The target is a polymerase beta nucleotidyltransferase domain-containing protein from an unclassified Nitrospirota bacterium, possibly just one domain of it. The site is a largely helical surface near its C-terminus, with hydrophobic side chains in the middle and charged ones at either end.

Target sequence: MLRTTRRERIKSLAEDFNLDLIILFRMESKGLSCKKNDIDIAVRCNKKECDTHWDRGLVKAMADIFNNSRIALYQINEADPFLLFEIAYDGVPIYEKTQETYAAFQAWALDKFKKAEATLKQAQAMARL

Starting binder, a 92-residue minibinder: ESLLQRQLRALADLVDQAETASPEEQKKIRKKAEKVVDQSIDSIEEAAEEMIEEEGDDDEDAEERAEEMKRKVDEMFDVMLHYIKIAPKLNQ

Here is the predicted structure of the unmutated complex.
């Protein structure tokens, strides 16, 4: 490491914005050309203090770190259960507050996904009555 | 068959289509699904009002049952719509 690493910058960003989890996802669909692809980033805020101005500042900070202005930011707290599952099982964590944070998120996301699947099956059955 | 039942069936059919659709077809299916969900809002409210009228205006339990039905049906439409949005990813 010859400079402040991307890892160190991401950790500082998470602390400044009170994030306990940052996940990159949809990496396999992007191909070799990064110039034309959005960077899809899911974040979880540890507090209820996240607002619109918080999001704008976070996107700008991420763009600076990745040297790419095309940041697609996703709030884990607002994601539907199917998106949560994609983030949890198709994503790569680049920051977690503790060693257990990502694993706990995966378990929680799987539970939400299973409940949504049950609702989906119930809806499909009711549609056929 | 009620309008709400037809809308529920229409969305369920789109779920089935999304599971095997090409990427080009996925965009069209998603747009159709969003339209069905938008159209269902009034139908769900109307169905809830009919439940209350059939049970009687003063029946506190009837209003509670109608609200629970609305939440459940809203959830069904919402889950189906979100599934359609991600189905290509889950089936790859």

All structures and binding effects here are predicted by computation, and none is measured.

At the start, helix 3 of the binder lies across the target's Phe82 and the stretch from Thr119 to Met126, while helix 1 meets the target's tail around Ala127 and Arg128. Each variant is made from the best design so far, the parent, and compared with it. Mutations always refer to the binder.

## Variant 1

E24K, M76Y and H82N together are far inferior by the score. No reliable pose is predicted, so the new contacts are unknown. In the parent's helix 3, Met76 rests on the target's Gln122, Ala123 and Met126, and His82 on its Asp80 and Phe82. Glu24, in helix 2, has no stable contact. The loss cannot be assigned to any one mutation.

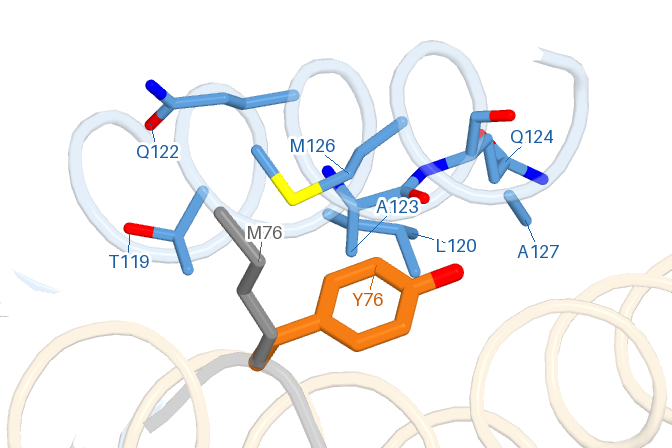
M76Y near the target's Gln122, Ala123 and Met126, with the old side chain gray, the new one orange and target residues blue. Throughout, dashed lines are the polar contacts of just the one model drawn; the text goes by what most predictions agree on, which may be fewer bonds.

## Variant 2

With L8A and V79E, the modelled interaction gets much weaker, and the binder has no dependable placement. Leu8 in helix 1 normally covers the target's Met126 and Ala127, while Val79 in helix 3 sits against its Phe82, Thr119 and Leu120. Alanine removes hydrophobic surface and glutamate brings a charge into greasy surroundings, so either could be responsible.

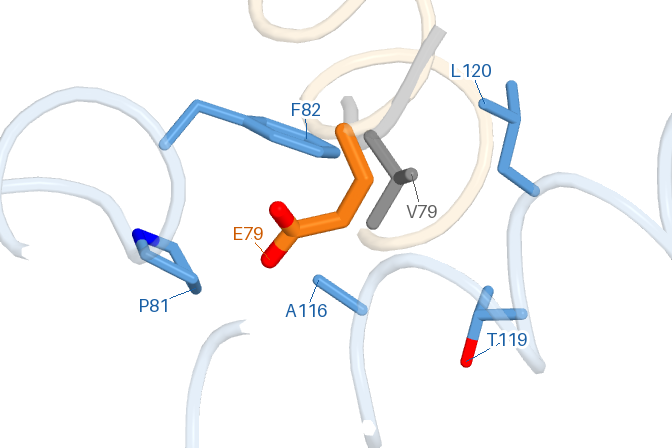
V79E beside the target's Phe82, Thr119 and Leu120.

## Variant 3

Combining E75I and H82F in helix 3 gives a variant far inferior by the score, with an uncertain pose. Isoleucine cannot keep Glu75's hydrogen bond to the target's Thr119. Phenylalanine, replacing His82, may suit the target's Phe82 but offers nothing polar to the neighbouring Asp80.

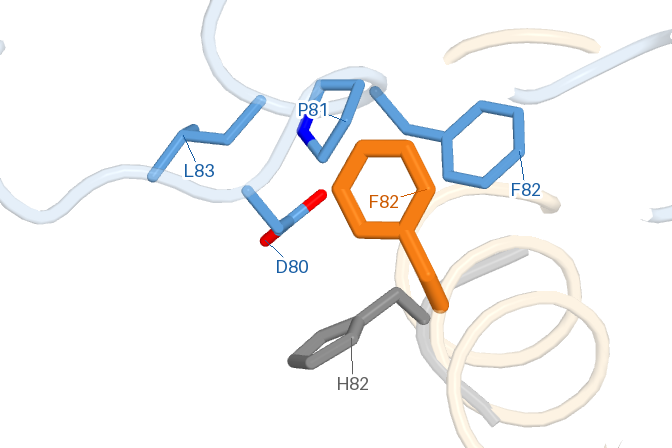
H82F with the target's Asp80, Pro81 and Phe82.

## Variant 4

D13Y, M76Y and K89Y leave the modelled interaction much weaker, and no convincing complex forms. Tyrosine cannot reproduce the salt bridge from Asp13 in helix 1 to the target's Arg128, and it removes Lys89's positive charge from beside the target's Glu86. Those losses could suffice, so this says little about Tyr76 itself.

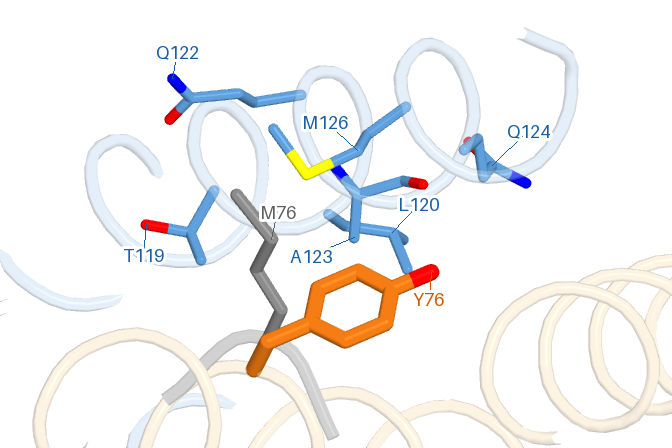
M76Y among the target's Thr119, Gln122, Ala123 and Met126.

## Variant 5

By the score, Q5H with E75Q and V79S is far inferior, and its docking is unresolved. The parent's Gln5 hydrogen-bonds to the target backbone at Met126 and Ala127, and histidine may not match that geometry. Gln75 could in principle still bond to the target's Thr119, but a small, polar Ser79 would probably leave the hydrophobic patch underfilled.

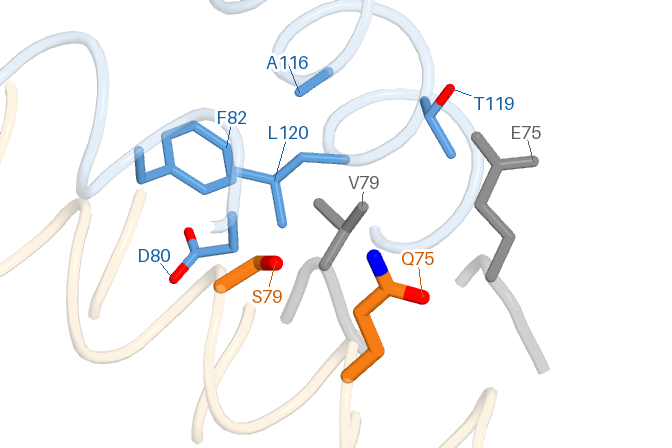
V79S and E75Q near the target's Phe82, Thr119 and Leu120.

## Variant 6

R71E, H82N and K89R make the modelled interaction stronger. Where Lys89 simply lay against the target's Glu86, Arg89 forms a salt bridge with it, though it also touches the like-charged target Arg26. Asn82 keeps histidine's contacts with the target's Asp80 and Phe82, and position 71 makes no lasting contact before or after.

The salt bridge may help, but no mutation is isolated. Asn82 is evidently acceptable here, despite its presence in variant 1. This variant becomes the parent.

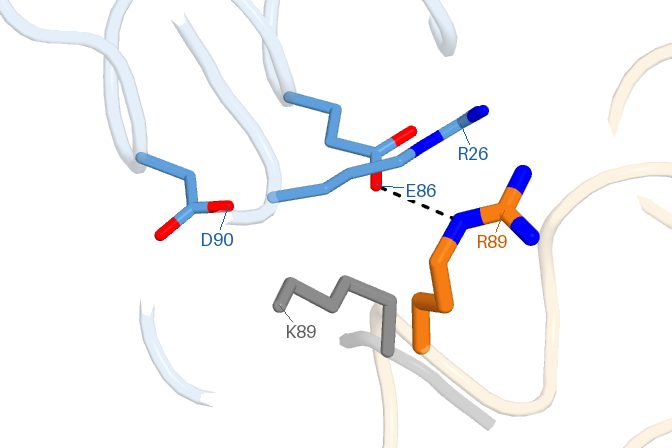
K89R with the target's Arg26, Glu86 and Asp90.

## Variant 7

D13W, K72R and V79S prove far inferior by the score, without a trustworthy pose. Tryptophan gives up Asp13's salt bridge to the target's Arg128, and arginine may disturb the hydrogen bond that Lys72 in helix 3 makes to the target's Gln122. Serine again strips hydrophobic surface from position 79, though its share of the damage is unknown.

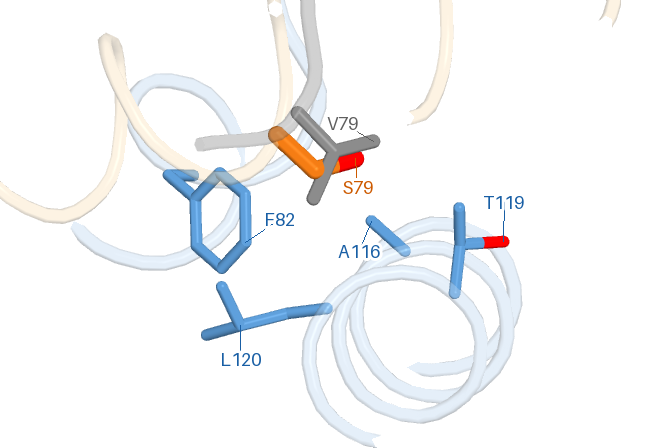
V79S facing the target's Phe82, Ala116, Thr119 and Leu120.

## Variant 8

The modelled interaction becomes much weaker with Q5V, L8I and M80F, and the binder cannot be placed with confidence. Valine lacks the amide with which Gln5 bonds to the target backbone, and isoleucine reshapes Leu8's contact with the same tail. Met80 in helix 3 fits against the target's Leu120 and Ala123, where a rigid ring may be harder to accommodate.

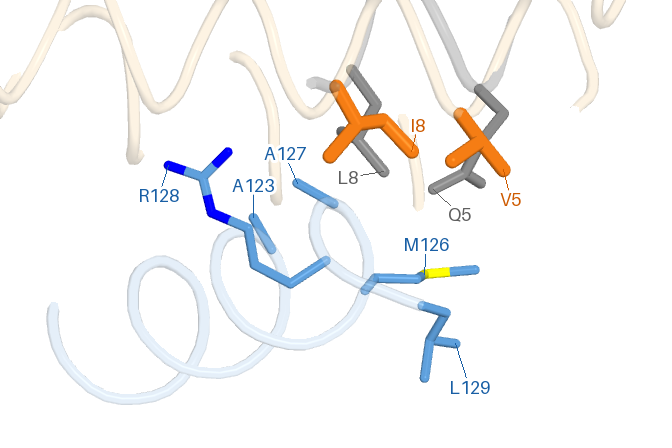
Q5V and L8I beside the target's Met126, Ala127 and Arg128.

## Variant 9

D16E paired with M76Y is superior by the score. Glu16 in helix 1 preserves the salt bridge to the target's Arg128 with a longer reach. Tyr76 keeps methionine's contacts with the target's Gln122, Ala123 and Met126 and adds Thr119. Elsewhere, the binder's Val79 picks up the target's Ala116, while Leu8 loses Met126.

The ring plausibly covers more of the target helix, although Glu16 may contribute too. Tyrosine can fit here, so the losses in variants 1 and 4 probably depended on its accompanying mutations. This is the new parent.

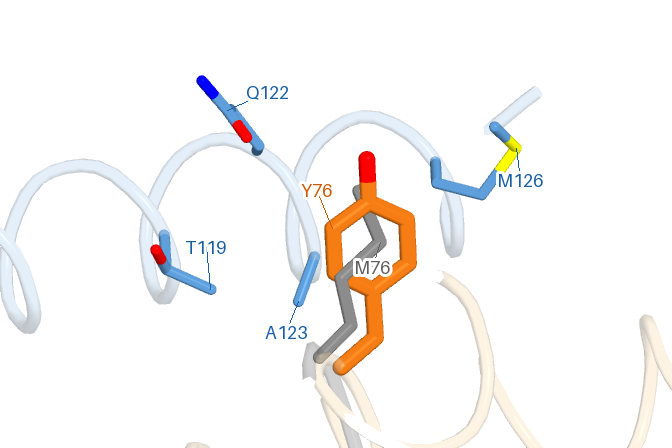
M76Y against the target's Thr119, Gln122, Ala123 and Met126.

## Variant 10

With K72L, Y83W and R89L, the result is far inferior by the score and has no settled pose. Lys72 now only grazes the target's Gln122, but Tyr83 in helix 3 lies against the target's Phe82 and Leu120, where tryptophan may be too bulky. Leu89 also removes the positive charge beside the target's Glu86.

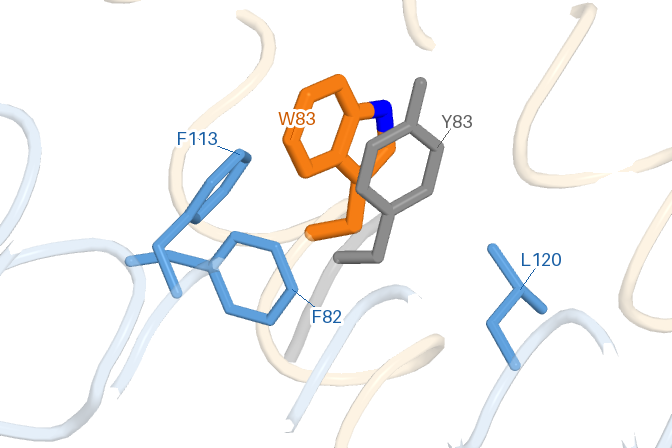
Y83W near the target's Phe82, Phe113 and Leu120.

## Variant 11

E16D, N82Q and R89K are conservative mutations, and the modelled interaction gets weaker. The shorter Asp16 loses the salt bridge to the target's Arg128 and merely brushes Gln124. The binder's Asp13 loses its bridge too, and Arg9 no longer sits near that arginine. Gln82 keeps asparagine's contacts, while Lys89 stays by the target's Arg26 but leaves Glu86.

The lost charge pairs are a likely cause. Aspartate at 16 did form its bridge in earlier designs, however, so its reach seems to depend on context.

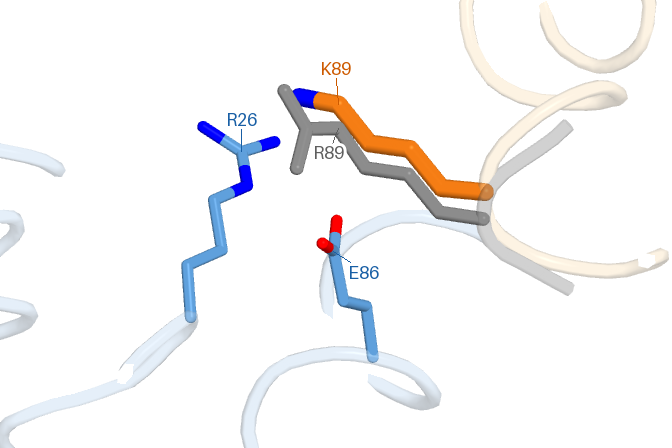
R89K with the target's Arg26 and Glu86.

## Variant 12

V15A with Y83H is far inferior by the score, and the predicted placement is unreliable. Val15 in helix 1 hardly contacts the target's Gln124, whereas Tyr83 engages the target's Phe82 and Leu120. The smaller, more polar histidine is therefore the likelier cause, though Ala15 could also loosen the binder's own packing.

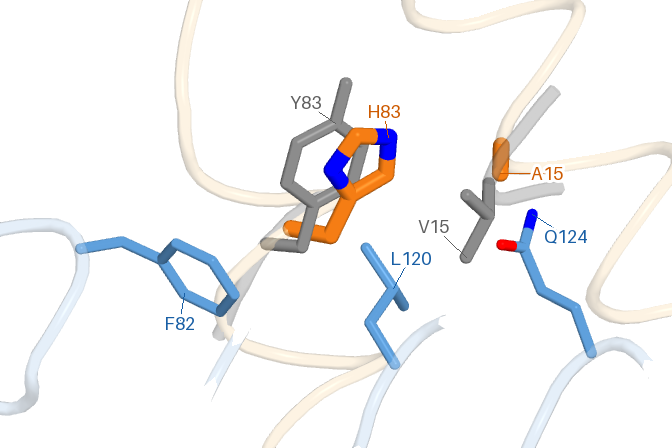
Y83H and V15A with the target's Phe82, Leu120 and Gln124.

## Variant 13

Q5W, A12W and K72I greatly weaken the modelled interaction, leaving no credible pose. Ala12 in helix 1 just skims the target's Ala127 and Arg128, and there may be little room for tryptophan. Trp5 removes the amide that bonds to the nearby target backbone, while Ile72 alters only a marginal contact with the target's Gln122.

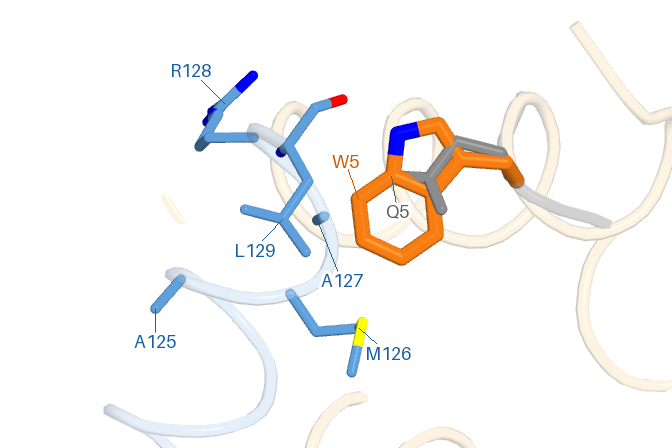
Q5W beside the target's Met126, Ala127, Arg128 and Leu129.

## Variant 14

S40A and D74Y leave the design about level by the score. Neither position 40 in helix 2 nor position 74 in helix 3 holds a contact with the target, before or after. The binder's Leu8 regains the target's Met126 without evident benefit, and the parent is kept.

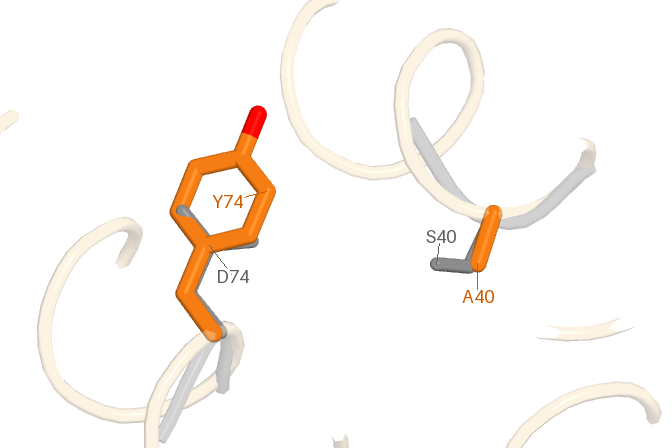
S40A and D74Y, with no target residue close enough to be drawn.

## Variant 15

With E1P and V36T, the modelled interaction is essentially unchanged. Position 1, at the binder's N-terminus, and position 36, in helix 2, make no persistent target contact in either form, which fits the neutral result. Neither mutation is carried forward.

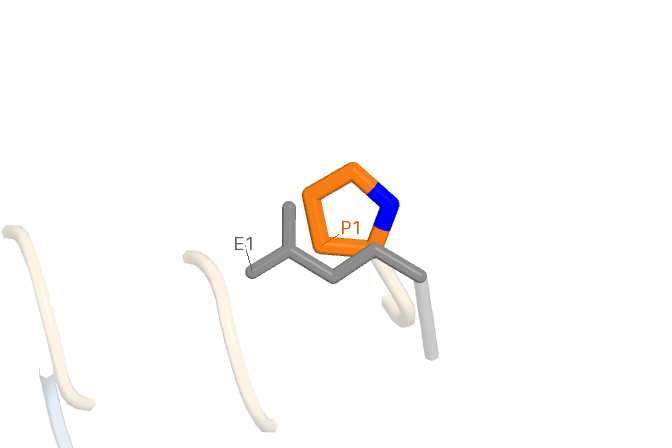
E1P, with no target residue near enough to be shown.

## Variant 16

Y76W and Y83L produce a variant far inferior by the score, with no well-defined complex. Tryptophan enlarges the ring that spans the target's Thr119, Gln122, Ala123 and Met126, and leucine removes the ring against its Phe82 and Leu120. Both positions stay hydrophobic, which suggests that shape matters at one or both.

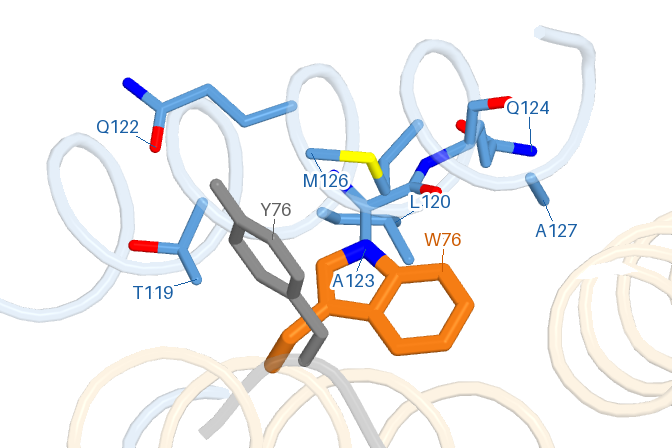
Y76W near the target's Thr119, Gln122, Ala123 and Met126.

## Variant 17

R6Q, Q26H and R89K together are superior by the score. Positions 6 and 26, in binder helices 1 and 2, have no regular target contact before or after. The parent's Arg89 touches the target's Arg26 and Glu86, though by now without a salt bridge. Lys89 bridges to both Glu86 and Asp90, still with Arg26 nearby. The binder's Asn82 loses its contact with the target's Phe82.

The paired bridges are a plausible source of the gain, but lysine made neither in the starting design or variant 11. The surrounding mutations may influence how it sits, in a way the contacts do not explain. All three mutations are kept.

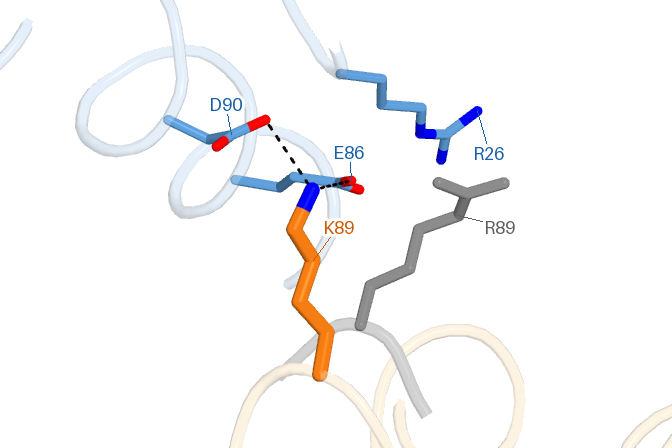
R89K among the target's Arg26, Glu86 and Asp90.

## What the target wants

Variant 17 is the best design overall, far superior to the start by the score and with a confidently predicted interface. It carries R6Q, D16E, Q26H, R71E, M76Y and H82N, with position 89 back at lysine.

Final sequence: ESLLQQQLRALADLVEQAETASPEEHKKIRKKAEKVVDQSIDSIEEAAEEMIEEEGDDDEDAEERAEEMKEKVDEYFDVMLNYIKIAPKLNQ

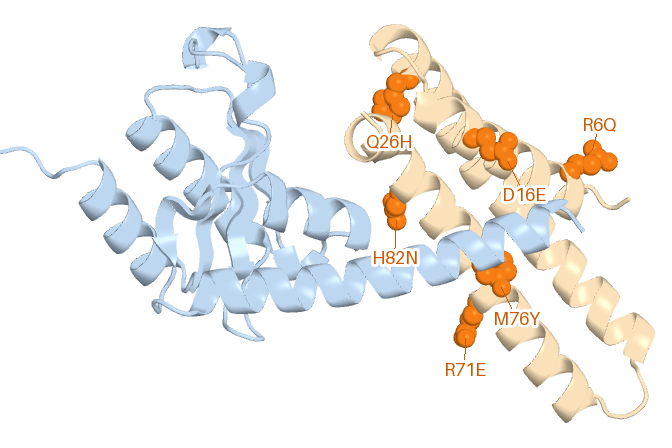
The whole final complex, with the target pale blue, the binder pale orange and side chains that differ from the start as orange spheres.

The predictions favor a closely fitted hydrophobic face on binder helix 3. Val79, Met80 and Tyr83 share the target's Leu120, with Val79 and Tyr83 also meeting its Phe82. Tyr76 spreads along the target helix from Thr119 to Met126. Further along, the binder's Ile86 rests on the target's Phe82 and Glu86, and Leu90 on its Phe85 and Phe113, though neither was mutated.

At the edges, they favor matched polar groups. The binder's Asp13 and Glu16 pair with the target's Arg128, and Gln5 bonds to the tail backbone, with Leu8 against the target's Ala127. At the other end, a basic residue at 89 faces the target's Glu86 and Asp90, with lysine or arginine depending on context. The binder's Glu75 and Asn82 offer polar side chains beside the target's Thr119 and Asp80, respectively.

The predictions argue against polar or charged residues at 79, replacing Tyr83 or Gln5, removing the charge at 13 or 89, and crowding the interface with tryptophan. Every such variant fared much worse, but each carried several mutations, so these cautions are inferences about individual positions.